The target is a NUDIX hydrolase: MLQFGEPRPGLNYRLRPTAFGLVFHDGKLACVRVDRGDATYYDLPGGAIDGDETEEQALVREFVEETGMAVKPFSRIAEAAQYFRKSDGEAINNRGGFWIAEYLSLDPAAKVEADHELVWLHPHTALKELRHDAHAWAVSAWLRR

The starting antibody Fv, numbered sequentially along each chain, is: VH: QVQLQESGPGLVKPSETLSLTCTVSGFSITSYVLHWVRQAPGKGLEWLGVITPRGNAYYNTPFTSRLTISVDTSKNQFSLKLSSVTAADTAVYYCAREIVLAFDHWGQGTLVTVSS VL: EIVLTQSPDFQSVTPKEKVTITCRASQSVSRFLHWYQQKPDQSPKLLIKHANKLESGIPSRFSGSGSGTDFTLTINSLEAEDAATYYCQQGISSPVTFGQGTKLEIK

Co-folded model of the target and the binder:
Amino acid sequence: MLQFGEPRPGLNYRLRPTAFGLVFHDGKLACVRVDRGDATYYDLPGGAIDGDETEEQALVREFVEETGMAVKPFSRIAEAAQYFRKSDGEAINNRGGFWIAEYLSLDPAAKVEADHELVWLHPHTALKELRHDAHAWAVSAWLRR
Amino acid sequence: QVQLQESGPGLVKPSETLSLTCTVSGFSITSYVLHWVRQAPGKGLEWLGVITPRGNAYYNTPFTSRLTISVDTSKNQFSLKLSSVTAADTAVYYCAREIVLAFDHWGQGTLVTVSS
Amino acid sequence: EIVLTQSPDFQSVTPKEKVTITCRASQSVSRFLHWYQQKPDQSPKLLIKHANKLESGIPSRFSGSGSGTDFTLTINSLEAEDAATYYCQQGISSPVTFGQGTKLEIK
């Protein structure tokens, strides 16, 4: 399993099991633009696995929460880990699968993450703009299939 | 106004294939997910399968060998075929539209009786 | 497969009373638990989606609550037309599953 990111010496990075999704439509990839007021960045939709969820269940939940989109995960194509720091400074090592998923439906009113916005990016733009190298690597792995 | 309407033969002989059509109006079949659900007389609801806007079908495990769900986008129609039927397949068959994991619109249902 | 268990299976109730129906999931479904009403010889009708979101056109006497594994449908001040069978449903995990149903009768 590939490990991305450069950890700072002396910080303890909390392992966080995750699932992220790749939804492709009309030559574009579903991403979230996250706006923190003083920073804007792009992630794949997804996040932490809660409780006894599977990766698939977490992915379905996170897509709705972040974008209002329901999806059907069907192929786990990659697994990677990513060091990063949250906006509150917490040191995290995400670890988990990257899934190809199918679009089912969209209702913007189902979104609960106010600072997340669904955007459709061309793959080349996503490779440049995705905040995490693990996400960009997963996109390139999918494009080679 | 979203509308769904099931149609097909009400009587099917054992071992034959049950064939149903769901005709929709008021939305694009390519933009929404349709599911098939059935209900045996006096019993609860049983999910059969789903077809996605891209045309991919996913089936409940007991039906994977007998069930085919398909779409005809030119007619705004969904079809269900269930092969090798028995009396246990006697039920009201519904098509239903999904919006974010819930079923917001259902057809009227059509009773299919499997009998000699 | 996520099993949804409703309680009670059957209840005979007086008009104007408050009715509570529960649904327990064998695994977390987050907030993605939905409620349907089915009257005799009719198709199911969506009442509440995503645990607590009242569907358009449904009377405000219906409400839902819960998250994770334990969910409740409440009917405040029951009316005679509410005699029906009620089902809970989840779709976050395949296969889609329904509860076994709760039949309400009006005394």

All structures here are predicted, and the binding outcomes are computed from their interfaces rather than measured.

Q: Would the VL I92E variant be a stronger or a weaker candidate for binding?

A: Much weaker, the prediction says. In the starting sequence, which serves as the working design, this CDR-L3 isoleucine rests against target V60 and R61. With glutamate, no reliable complex emerges. A negative charge might seem to suit R61, but losing the nonpolar cover over V60 probably costs more.

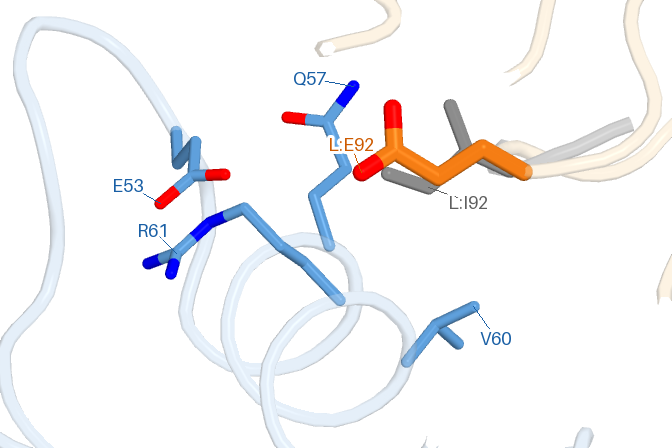
VL I92E, with the old side chain gray, the new one orange, and target E53, Q57, V60 and R61 blue. Only one of the repeated predictions is pictured each time, with dashes for its possible hydrogen bonds; the text goes by what most predictions agree on, which may be fewer bonds.

Q: Before VH E98M goes on an order sheet, does it help or hurt binding?

A: Predicted binding suffers badly. VH E98, in CDR-H3, only grazes target A70, L104 and S105, yet methionine leaves the binding mode uncertain. Such light contacts do not explain the loss, though the acidic group may support the loop or offer a useful polar partner.

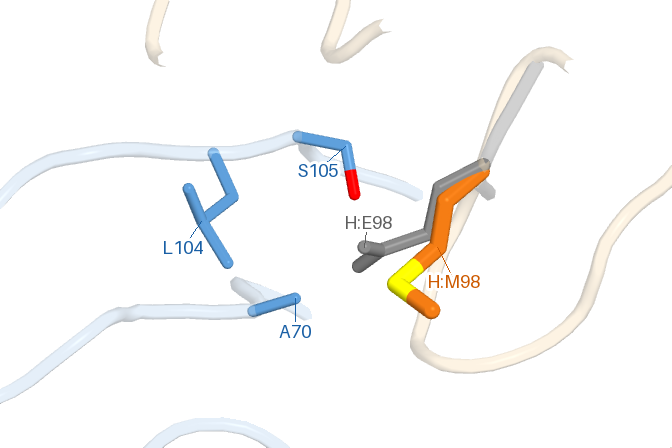
VH E98M beside target A70, L104 and S105.

Q: After VL S94R, how well does this antibody bind?

A: It is expected to bind far less well. The CDR-L3 serine just brushes target K72, and the arginine variant cannot be placed with confidence. A long, positive side chain near that lysine could bring both crowding and repulsion.

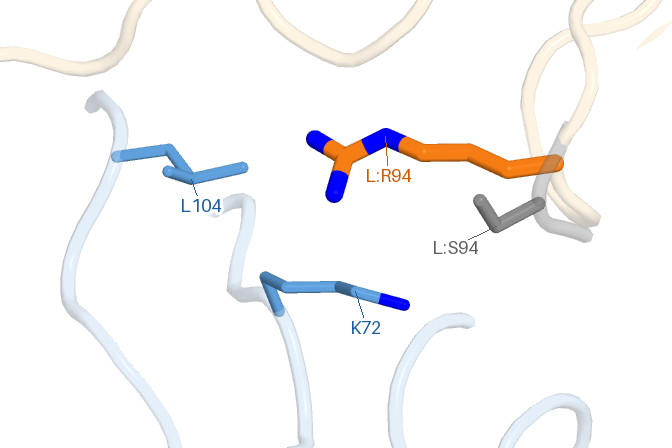
VL S94R near target K72 and L104.

Q: Does VH N56K + VH V100I bind more tightly or more loosely than the working design?

A: Far more loosely, as modelled. VH N56, in CDR-H2, hydrogen-bonds to target E102. VH V100, in CDR-H3, fits against target V64, D107 and A110 and makes a backbone hydrogen bond to S105. The variant has no dependable pose. Lysine may miss the short asparagine's geometry despite its complementary charge, or isoleucine may overfill the valine's space.

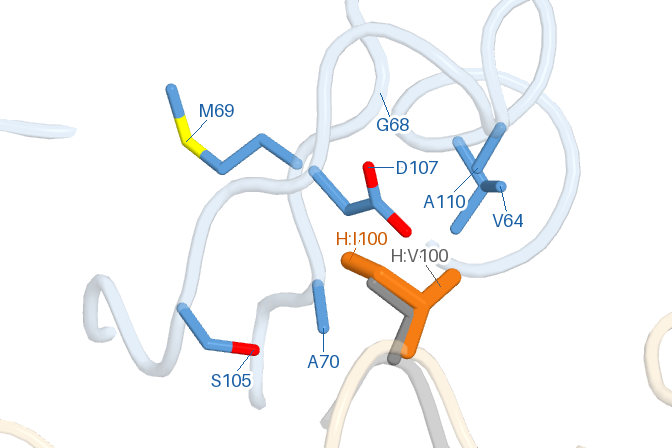
VH V100I among target residues including V64, S105, D107 and A110.

Q: Is VH Y58R + VL S94T an upgrade?

A: No, a large predicted downgrade. VH Y58, in CDR-H2, lies against target K72, F74 and E102 and hydrogen-bonds to E102, while VL S94 skims K72. The new contacts are uncertain. Trading a ring for a positive charge beside K72 is a plausible cause, but threonine's added methyl could also contribute.

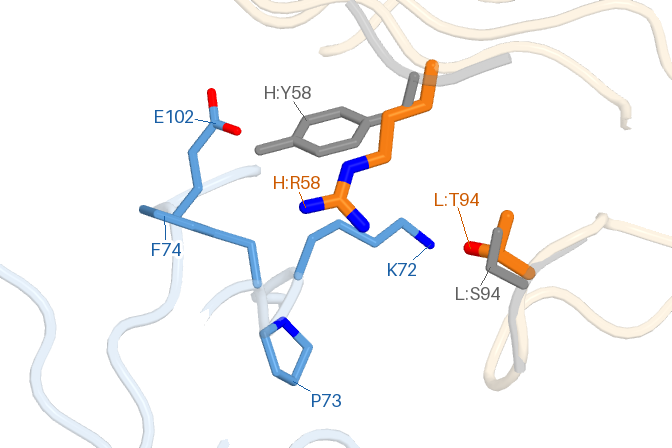
VH Y58R + VL S94T with target K72, P73, F74 and E102.

Q: Would VL S30Q make a stronger or a weaker candidate?

A: A far weaker one, by prediction. This CDR-L1 serine sits against target R61, and glutamine yields no convincing complex. Both are polar and neutral, so the extra length may be the problem.

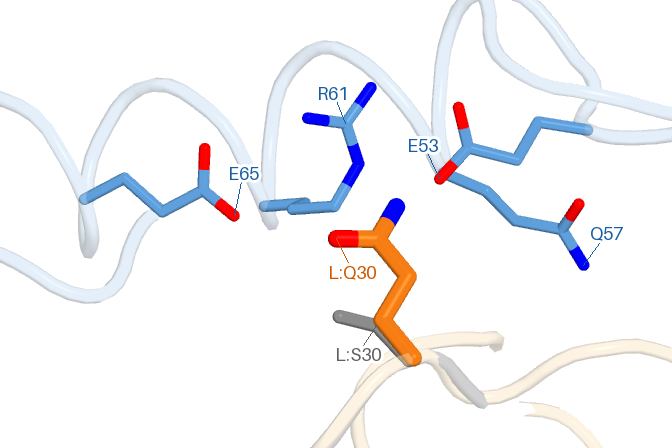
VL S30Q, overlaid on the earlier design's pose, with target E53, Q57, R61 and E65.

Q: Does VH T52Y + VL F32Y help or hurt binding?

A: It hurts predicted binding severely. VH T52, in CDR-H2, hydrogen-bonds to target E102 and touches L104, while VL F32, in CDR-L1, covers target R61 and V64. The variant finds no clear position. A ring may be too bulky in place of threonine, or the added hydroxyl may fit poorly near V64; the effects cannot be separated.

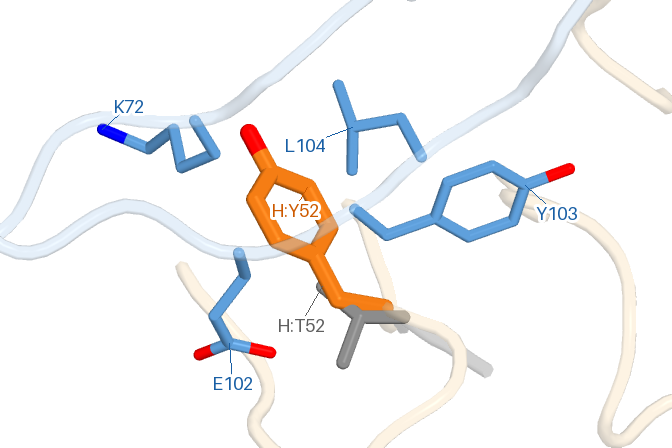
VH T52Y, overlaid on the earlier design's pose, with target K72, E102, Y103 and L104.

Q: After VL F32H, how well does the antibody bind?

A: Far less well, in the prediction. Phenylalanine contacts target R61 and V64, whereas histidine keeps V64 and exchanges R61 for A110. Elsewhere, VH N56 and Y58 lose packing against target E102, and Y58 loses its hydrogen bond to it. VH R54 gains a backbone hydrogen bond to E102, and VH V100 adds contacts with target A70 and S105. The smaller, more polar ring seems to seat the whole antibody less well.

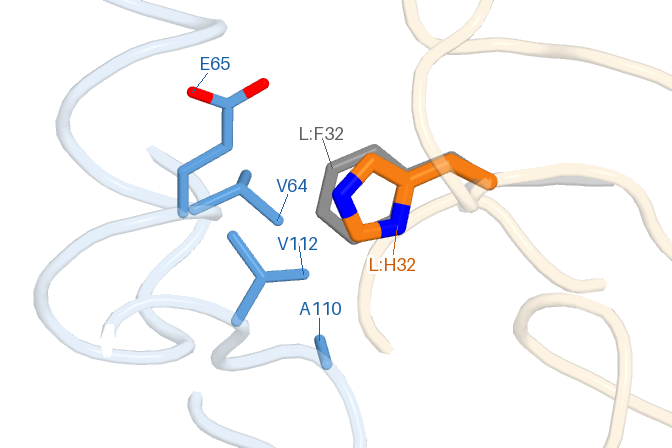
VL F32H, with the old binder overlaid on the new pose, beside target V64, E65, A110 and V112.

Q: Would the VL K49P variant hold the target more tightly or more loosely?

A: The computed hold is much looser. This framework lysine forms a salt bridge with target D107, and the variant gives no trustworthy arrangement. Proline removes the charge and restricts the backbone, either of which could account for the drop.

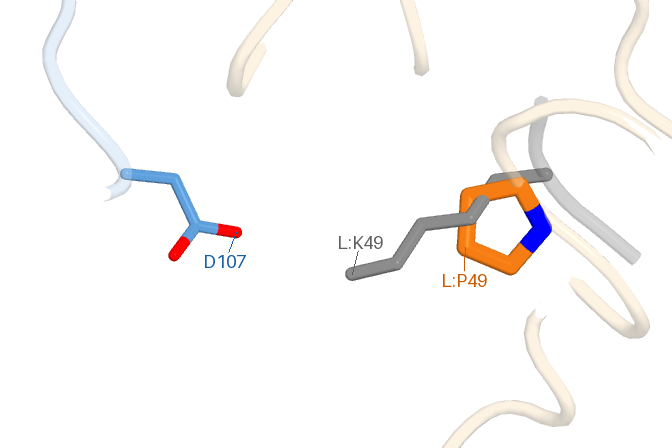
VL K49P next to target D107.

Q: Is VH Y32L + VH V33L an upgrade?

A: No, it is modelled as a steep downgrade. In CDR-H1, VH Y32 scarcely reaches target L104, while VH V33 presses against it. The variant's contacts cannot be assigned reliably. Leucine keeps both positions hydrophobic, which suggests that shape matters at one or both.

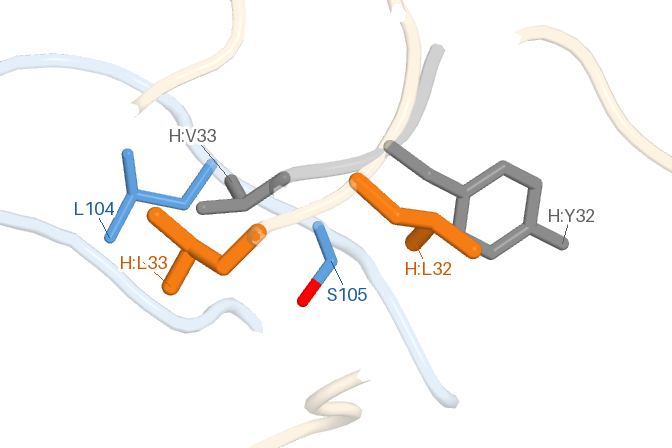
VH Y32L + VH V33L beside target L104 and S105.

Q: Would VH V33Y + VH E98T be a stronger or a weaker candidate?

A: It is predicted to be much weaker. Both original residues lie by target L104, and their replacements produce no credible pose. Tyrosine may crowd that leucine, while threonine, like methionine earlier, removes the acid at VH 98. Either mutation could be responsible.

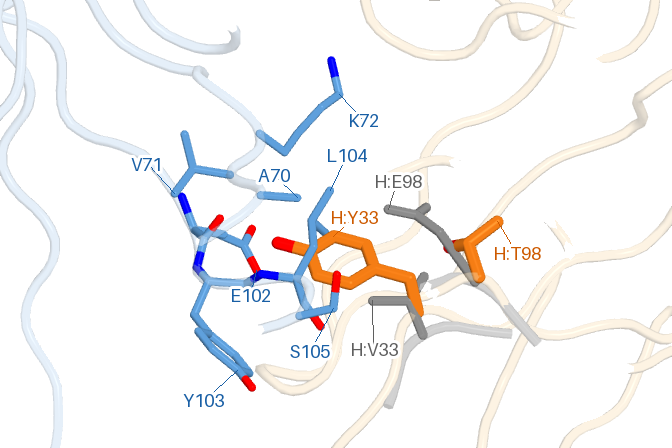
VH V33Y + VH E98T, overlaid on the earlier design's pose, with target residues including A70, K72, L104 and S105.

Q: Before VH P53M + VH I99P is ordered, what does it do to binding?

A: Expected binding falls sharply. VH P53, in CDR-H2, meets target Y103, and VH I99, in CDR-H3, meets target D107. Where the variant sits is unclear. Removing one proline and introducing another may reshape both loops. The starting sequence remains the working design.

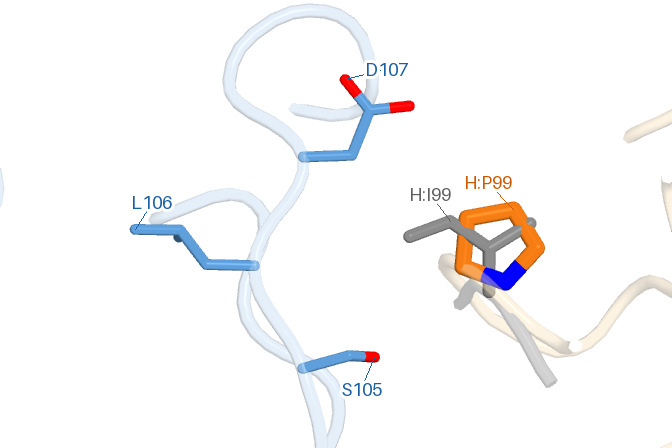
VH I99P near target S105, L106 and D107.

Q: After VH Y58F, how well does the antibody bind?

A: Better than before, by prediction. Phenylalanine keeps the ring against target K72 and F74 but gives up the contact and hydrogen bond with E102. Meanwhile, VH E98 gains a hydrogen bond to target S105, and VH T52 loses contact with target L104. The ring appears to be the useful part, perhaps because E102 has other polar partners in CDR-H2. This variant becomes the working design.

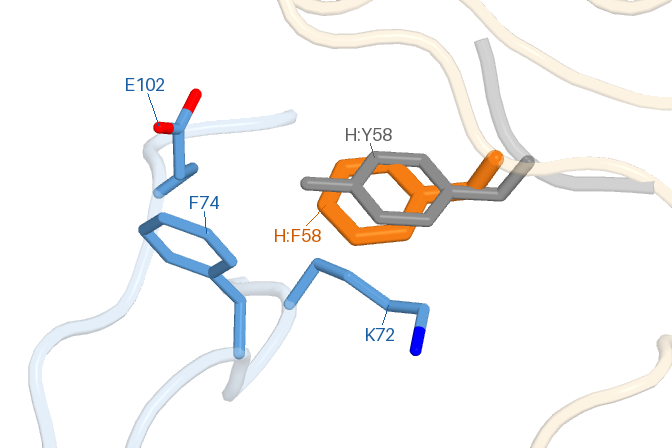
VH Y58F with target K72, F74 and E102.

Q: Does adding VH R54N + VH E98D make binding tighter or looser?

A: Tighter, as computed. In CDR-H2, VH R54 touches target E102 and forms a salt bridge with it; asparagine instead hydrogen-bonds to E102 and to the backbone of target F24. VH D98 keeps glutamate's contact with target L104 and hydrogen bond to S105, and also nestles against S105. VH P53 gains target H25, VH F58 gains E102, and VH I99 leaves target D107. Shorter side chains may allow a closer fit, though neither mutation can take sole credit. Both join the working design.

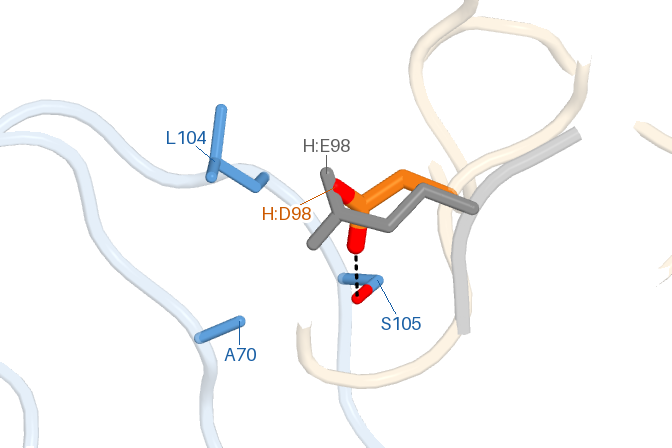
VH E98D beside target A70, L104 and S105.

Q: Is VH F58Y + VH D98E an upgrade?

A: No, a major predicted downgrade. Tyrosine restores its hydrogen bond to target E102, and VH I99 returns to target D107. Glutamate still hydrogen-bonds to target S105 but no longer packs against it. Backbone hydrogen bonds from VH S31 to target Y103 and from VH V33 to target L104 disappear, as does the VH P53 contact with target H25. VH N54 alone apparently cannot sustain the fit, so the working design keeps F58 and D98.

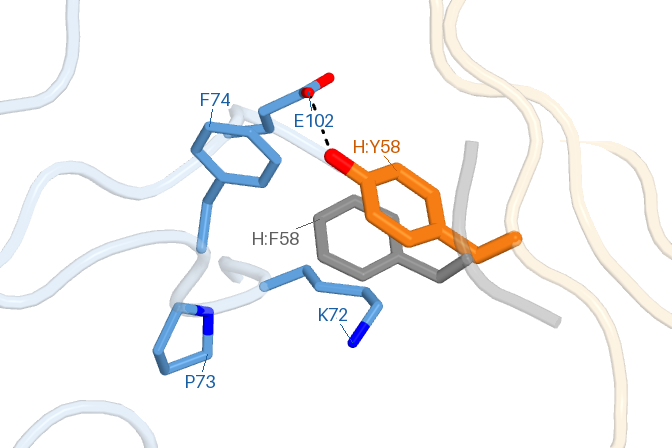
VH F58Y with target K72, P73, F74 and E102.

The best design overall carries VH R54N + VH Y58F + VH E98D and is predicted to bind far better than the start: VH: QVQLQESGPGLVKPSETLSLTCTVSGFSITSYVLHWVRQAPGKGLEWLGVITPNGNAFYNTPFTSRLTISVDTSKNQFSLKLSSVTAADTAVYYCARDIVLAFDHWGQGTLVTVSS VL: EIVLTQSPDFQSVTPKEKVTITCRASQSVSRFLHWYQQKPDQSPKLLIKHANKLESGIPSRFSGSGSGTDFTLTINSLEAEDAATYYCQQGISSPVTFGQGTKLEIK

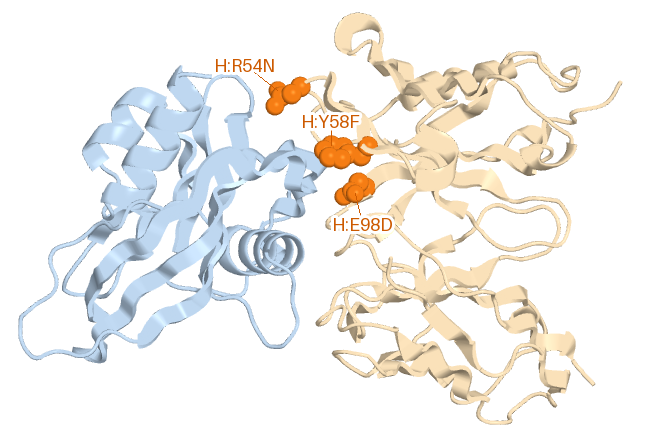
The final complex, with the target pale blue, the binder pale orange, and side chains that differ from the start as orange spheres.

Along the target strand from E102 to S105, the predictions favor compact side chains. VH T52, N54 and N56 supply hydrogen bonds to E102, and the short acid VH D98 meets S105. VH S31 and V33 make backbone hydrogen bonds to target Y103 and L104, while VH P53 rests on target H25 and Y103. Over target K72 and F74, the preferred residue at VH 58 is phenylalanine, a ring without a hydroxyl.

Around target helix residues V60, R61 and V64, the predictions favor nonpolar cover from VH V100, VH L101, VL F32 and VL I92, with the positive VL K49 paired to target D107. They disfavor charge or added polarity at VL 92 and 32, longer side chains at VL 30 and 94, proline at VL 49, and loss of the acid at VH 98. Extra bulk at VH 33, 52 and 100 also looks risky, although that evidence comes only from paired mutations.